The binder covers a patch of an SRPBCC domain-containing protein from Actinomycetota where helices, loops and strands meet. This target surface offers a tryptophan, two methionines and other nonpolar side chains, mixed with lysines and glutamates.

Target sequence: MSEPTVTVSISIHAPAKEVWEALTDPDDIKKYFMGATVKTDWQVGSPITWSGDWKGKAYQDKGEILAFEPEKKLSYSHWSPMGGTDDAPQNYHVVSVTLHDSGAHTDVTLTQSNLQGGITAADREHRGEYEKNWNSVLQGLKATVED

Starting binder, a helical minibinder of 94 residues: QSEAARRREEMREIAEEMRATARAIESSASDEEQEELAEALESSLFRMLELLEAASDESDDDEDDEEDERILRRIFYQYFFRWRFWRQAQRLAR

Backbone model:
Amino acid sequence: MSEPTVTVSISIHAPAKEVWEALTDPDDIKKYFMGATVKTDWQVGSPITWSGDWKGKAYQDKGEILAFEPEKKLSYSHWSPMGGTDDAPQNYHVVSVTLHDSGAHTDVTLTQSNLQGGITAADREHRGEYEKNWNSVLQGLKATVED
Amino acid sequence: QSEAARRREEMREIAEEMRATARAIESSASDEEQEELAEALESSLFRMLELLEAASDESDDDEDDEEDERILRRIFYQYFFRWRFWRQAQRLAR
């Protein structure tokens, strides 16, 4: 199991079922994930895409579903053409989101790692920015669920 | 000086501007000032994206120039996602 470059977490005052619905409902994802349109059948091994538009410029990120365990774990690989790398396995990240339902709240843990393992010099240099980005996403998820 | 070299020089200047603006947002105490800085950052990000798209449409056989552009794309990518996620979280929290 590759070592993650980023680990962030948040506590959400809701049952895991509600958090899971916000993680997998395209309408909710748009609220906290830059208006992105998600397309996937949620089957392990199937593609997932994130399409968006920024100031008239369309973009599409892509990856593959790696785990789909309702109310417990969602994991996928991810690559963005906006990141300046080729669409090749060494440039993919793995995002894993794990839910732990504690009754009154759900603890959400998100990790980012490299699909092919290891930690690059760029990862070390930019780990703090990745953490800030994912923390902002988790805050948006929390706001969406606790709305 | 070539068009590619001029473009790379402009991209470096914009990258420094993005860093400075992001730091100013983090240290700002005023919602009005933060909004003005956020608009400036967004304009810089959009200009950087235009320049990066122009660079990718051209063939460049200098490996050092390709590495410089790769670094600049990485800087753009970090600020693009950081700023947009931050703005979205702020909007949802309010």

All structures and outcomes here are computed, with each effect reflecting how a predicted interface is rated rather than any measurement. Binder helix 3 runs across target M34, M82 and the helix bearing N133, while helix 2 lies beside target W54. Each candidate mutates the baseline, meaning the best binder so far, and is compared with it.

Binder F46 in helix 2 rests on target W54 and K55. In helix 3, F81 grazes target D61, S80 and N133, and L92 meets target Y32 and G140. What do F46Y, F81W and L92V do together?

The ranking hardly moves, so the baseline stays. Y46 keeps the same partners, W81 reaches target M34 and W134, and V92 only brushes target A143. Packing gained by the larger ring may offset packing lost by the shorter valine.

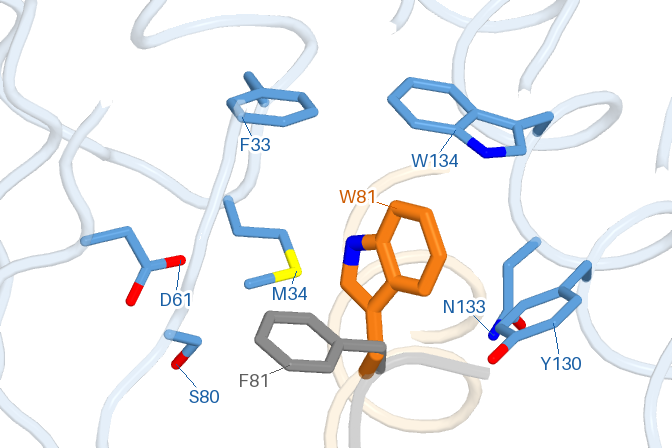
F81W is shown near target M34, N133 and W134, with the old side chain gray, the new one orange and target residues blue. Dashes in these pictures mark polar contacts in a single prediction; a bond that most other predictions lack is treated as absent in the text.

In helix 3, R70 skims target G84, and R84 lies against target M34 and W54. How does a candidate with R70Q and R84F fare?

It ranks about level and is set aside. Q70 hydrogen-bonds to the target G84 backbone, and F84 keeps both of arginine's partners, suggesting that this contact does not need a positive charge.

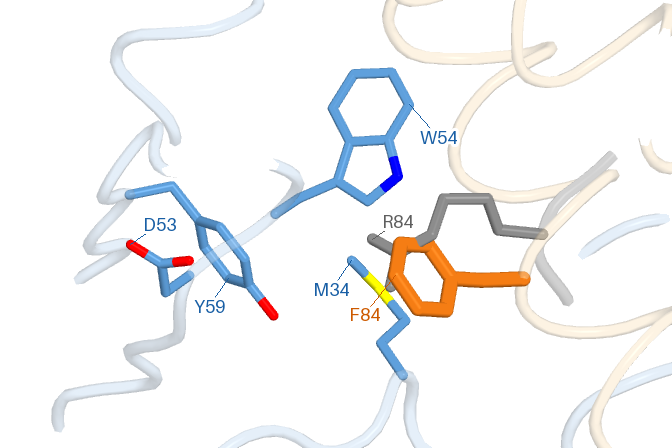
R84F is shown beside target M34 and W54.

Binder L45 in helix 2 touches target W54, as R84 does along with target M34. What follows from L45F with R84K?

The pair is predicted to destabilize the complex. No reliable binding arrangement emerges, so contacts cannot explain why. Phenylalanine might crowd the tryptophan, or lysine might pack less well than the flat groups of arginine and phenylalanine.

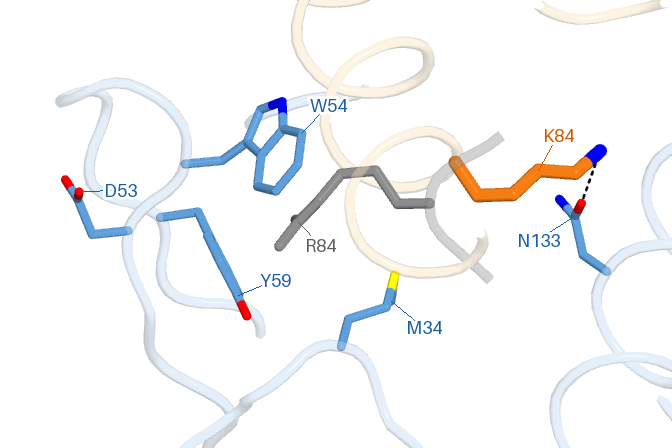
R84K is shown with target M34, D53 and W54.

Binder I71 has no steady target partner, and R73, also in helix 3, leans on target G84. What is the effect of I71E and R73H?

This candidate ranks better and becomes the baseline. E71 hydrogen-bonds to target H126, despite sitting near the like charge of target E125, and H73 covers target G83 and G84. Binder Q78 also shifts from target H126 to Y130. The new bond and a ring lying against the glycine loop could each contribute.

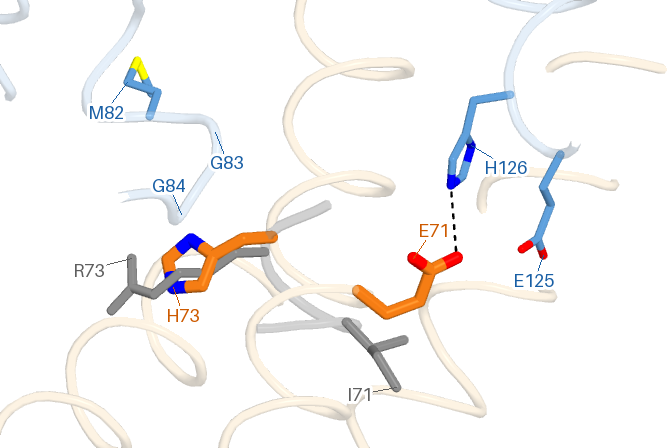
R73H and I71E are shown near target G83, G84, E125 and H126.

Binder R82, midway along helix 3, now lies against target K132 and hydrogen-bonds to its backbone and to target S136. L92 touches target K31. Where do R82M and L92F place the design?

It ranks worse. F92 spreads over target K31, Y32, G140 and A143, but M82 makes only glancing contact with target E129 and N133. Methionine cannot replace arginine's hydrogen bonds, a loss that probably outweighs the added packing.

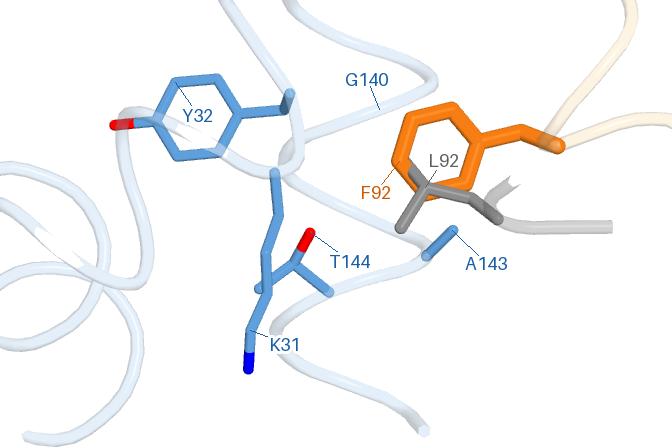
L92F is shown among target K31, Y32, G140 and A143.

In helix 3, F76 and F80 both contact target W54 and M82, while Y77 covers target S80, M82 and G83. What happens with F76E, Y77K and F80Y?

A large destabilization is predicted, and the binder's placement becomes uncertain. Putting charges in place of two rings probably suits this largely nonpolar patch poorly, although the three mutations cannot be separated.

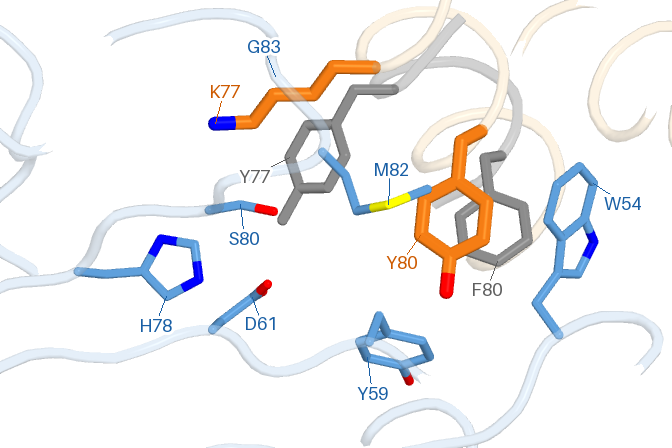
Y77K and F80Y are shown with target W54, S80, M82 and G83.

Binder E42 in helix 2 sits against target W54 and K55, with a hydrogen bond to the first and a salt bridge to the second. L92 still touches target K31. How do E42R and L92V compare with the baseline?

They rank worse, leaving no trustworthy pose. Because L92V has already appeared in a neutral candidate, repulsion between R42 and target K55 is the likelier cause.

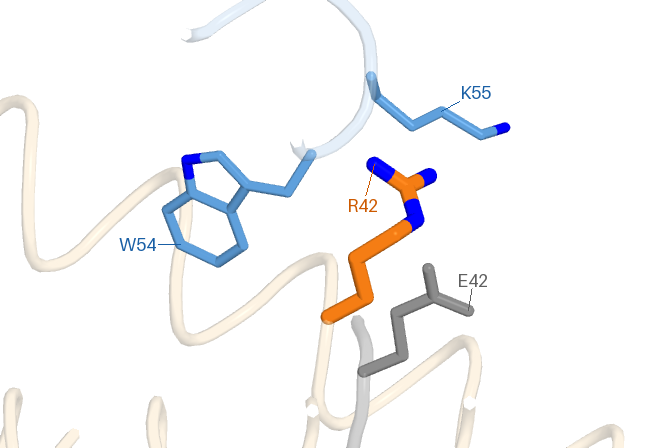
E42R is shown next to target W54 and K55.

Along helix 3, H73 meets target G83 and G84, R74 meets target A122, and F81 meets target M34, N133 and V137. What comes of H73R, R74F and F81Q?

Predicted stability is essentially unchanged, and the baseline stands. R73 retains only target G84 and Q81 only target M34, while F74 settles against target H126 and Y130. Aromatic packing at position 74 may compensate for those losses.

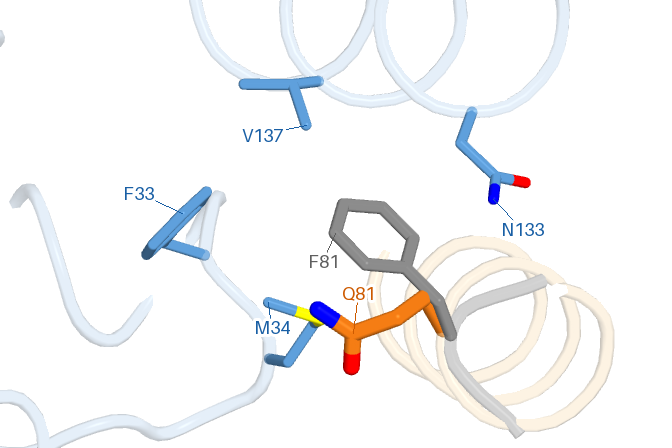
F81Q is shown facing target M34, N133 and V137.

With R74 and F81 making those same contacts and L92 on target K31, what do R74N, F81V and L92Y achieve?

The candidate ranks about the same and is not kept. N74 hydrogen-bonds to target H126, V81 holds target M34 and N133, and Y92 finds no lasting partner. Position 81 apparently can manage without a ring.

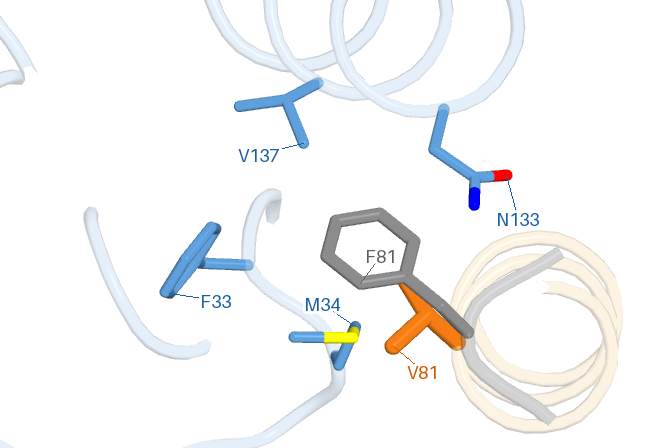
F81V is shown with target F33, M34, N133 and V137.

Also in helix 3, Y79 just reaches target E129, W83 rests on target W54, and L92 on target K31. Do Y79N, W83V and L92Y change the ranking?

Not appreciably, so none is carried forward. N79 and V83 make no steady target contact, while Y92 hydrogen-bonds to the target K31 backbone and touches target A143. The two removed rings seem peripheral, unless the tyrosine masks their loss.

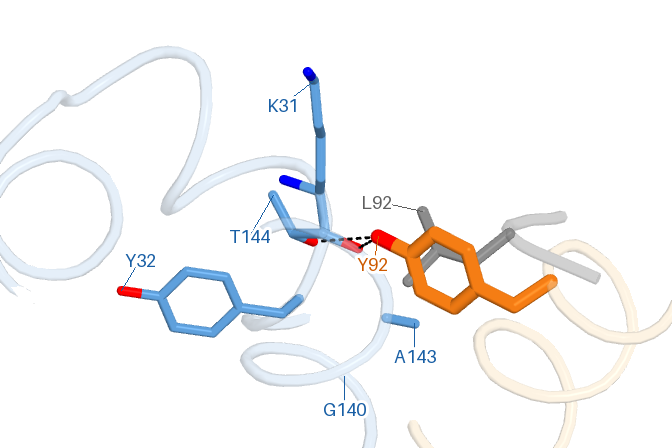
L92Y is shown near target K31, Y32 and A143.

Binder Y77 covers the target loop around M82, F80 spans target W54 and M82, and F85, further along helix 3, contacts target S136 and V137. What results from Y77F, F80E and F85L?

The design ranks far worse, with no dependable structure to inspect. A carboxylate between tryptophan and methionine is a plausible cause, though losing the hydroxyl at 77 or the ring at 85 may also matter.

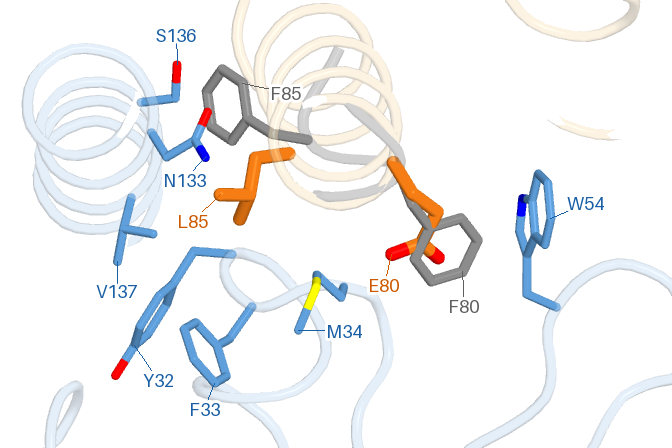
F85L and F80E are shown with target M34, W54, S136 and V137.

Binder E42 bonds to target W54 and K55, and F80 lies on target W54 and M82. How does the complex respond to E42M and F80L?

These mutations are predicted to destabilize it, and the binder cannot be placed with confidence. Leucine may fill the space less well than a phenyl ring, but this candidate alone cannot distinguish that from an effect at position 42.

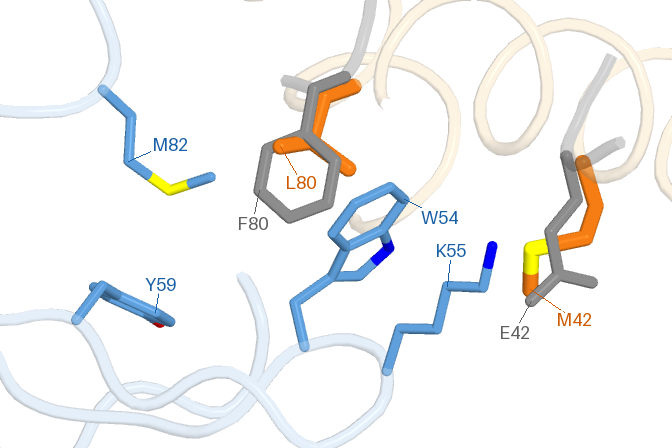
F80L and E42M are shown beside target W54, K55 and M82.

Binder F46 touches target W54 and K55, and F81 touches target M34, N133 and V137. What if F46M and F81V replace both rings?

The result is roughly a tie, leaving the baseline in place. M46 keeps both partners, and V81 keeps target M34 and N133. Nonaromatic hydrophobic side chains appear adequate at both sites.

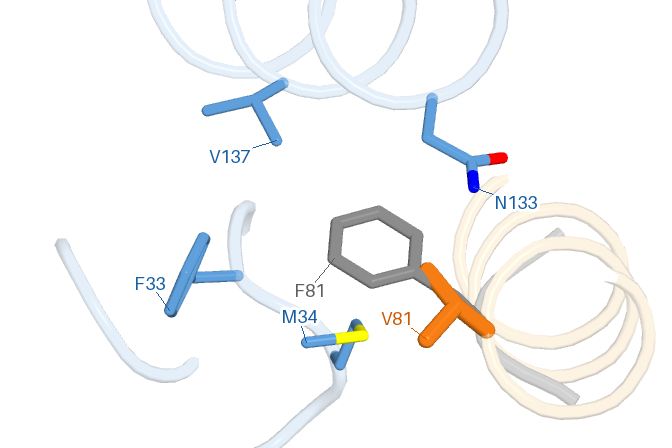
F81V is shown against target M34, N133 and V137.

Binder Y77 lies along target S80, M82 and G83, a helical turn from F80 on target W54 and M82. How do Y77N and F80Y fare?

The pair ranks worse. Y80 preserves both contacts, whereas N77 reaches only target G83. Reduced coverage of the loop is the likely reason, although a cost from the added hydroxyl at 80 remains possible.

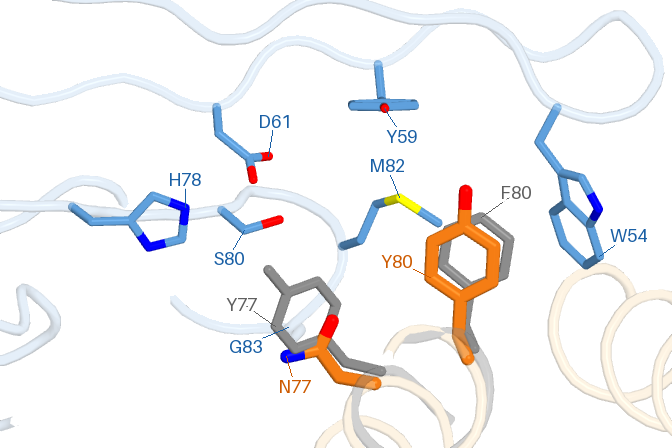
Y77N and F80Y are shown near target W54, S80, M82 and G83.

Binder E26 in helix 1 forms a salt bridge with target K132, and R70 lightly contacts target G84. What do E26R and R70Y do?

They are predicted to destabilize the complex, and its geometry is left in doubt. R26 could repel the target lysine, but an effect of the tyrosine cannot be excluded.

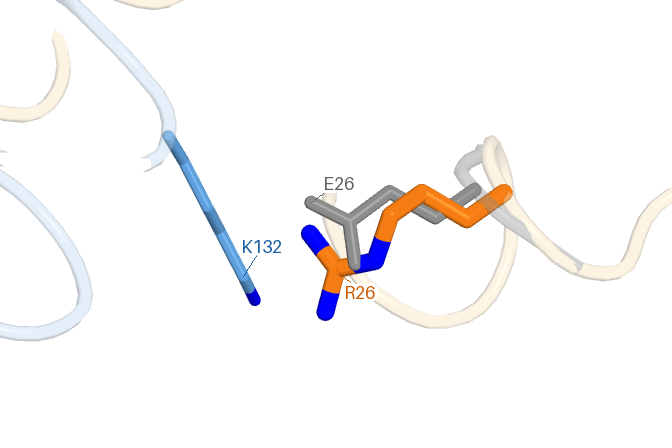
E26R is shown near target K132, with the candidate overlaid on the baseline pose.

Binder Q78 in helix 3 lies against target E129 and Y130 and hydrogen-bonds to target N133 through both side chain and backbone. F81 contacts target M34, N133 and V137. What is the outcome of Q78L with F81I?

The pair is predicted to stabilize the complex, and both mutations join the baseline. L78 keeps the backbone bond and fits against target H126, E129 and Y130, while I81 contacts target M34 and N133. Since other changes at 81 appear in neutral candidates, leucine's broader packing on the target helix is the likelier contributor, though it is not tested alone.

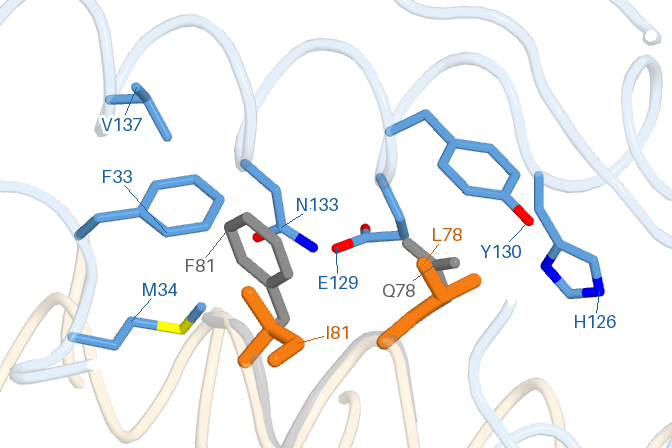
Q78L and F81I are shown with target M34, H126, E129, Y130 and N133.

Binder E42 still bonds to target W54 and K55, R74 now touches target A122 and H126, and F85 sits on target F33, M34, S136 and V137. Where do E42M, R74Y and F85Y lead?

The candidate ranks better, and all three are kept. M42 rests on target W54 with no salt bridge to target K55. Y74 contacts target G83 and H126 and hydrogen-bonds to target Y130, while Y85 meets target F33, M34, N133 and V137. Binder E26 also loses its salt bridge to target K132, so neither bridge seems essential. Tyrosine's combination of ring and hydroxyl plausibly suits position 74, but the credit belongs to the group.

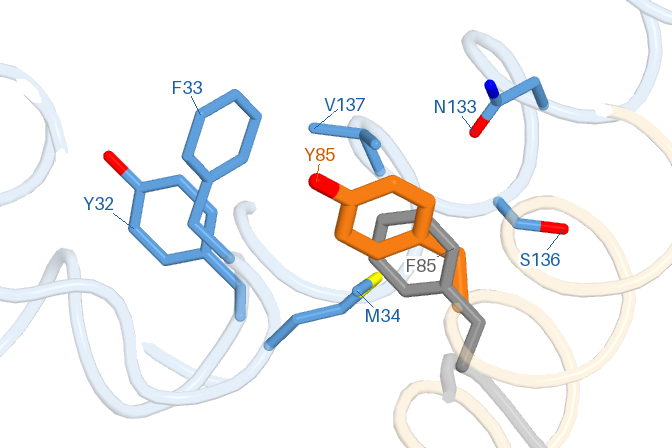
F85Y is shown among target F33, M34, N133 and V137.

This design is the best overall. It carries E42M, I71E, R73H, R74Y, Q78L, F81I and F85Y, ranks far better than the start, and has a confidently predicted interface.

Final binder: QSEAARRREEMREIAEEMRATARAIESSASDEEQEELAEALMSSLFRMLELLEAASDESDDDEDDEEDERELHYIFYLYFIRWRYWRQAQRLAR

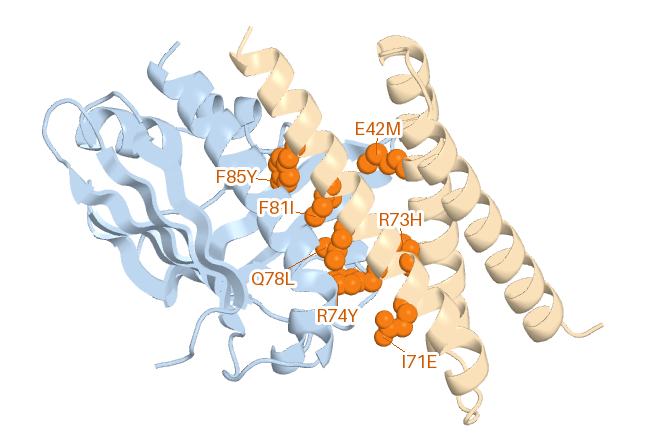
The final complex is shown with the target pale blue, the binder pale orange and side chains that differ from the start as orange spheres.

The predictions favor an interface carried mainly by binder helix 3. They favor an aromatic residue at 77 over target M82 and G83, with tyrosine at 74 and leucine at 78 against target H126 and Y130. Arginine at 82 suits the polar stretch around target E129 and N133, and a ring at 85 covers target F33, M34 and V137. Binder E71 and H73 are favored as a pair. Helix 2 supplies nonpolar packing on target W54 from positions 42 and 46, while binder positions 81 and 92 accept varied side chains.

The predictions disfavor candidates that put charges at binder positions 76, 77 or 80, shrink the rings at 77 or 80, or replace R82 with methionine. Keeping F76 and F80 is therefore prudent, even though neither is among the final design's main contacts. Arginine at 26 or 42, facing target lysines, also looks best avoided. Each of these preferences is inferred from mutations made in combination.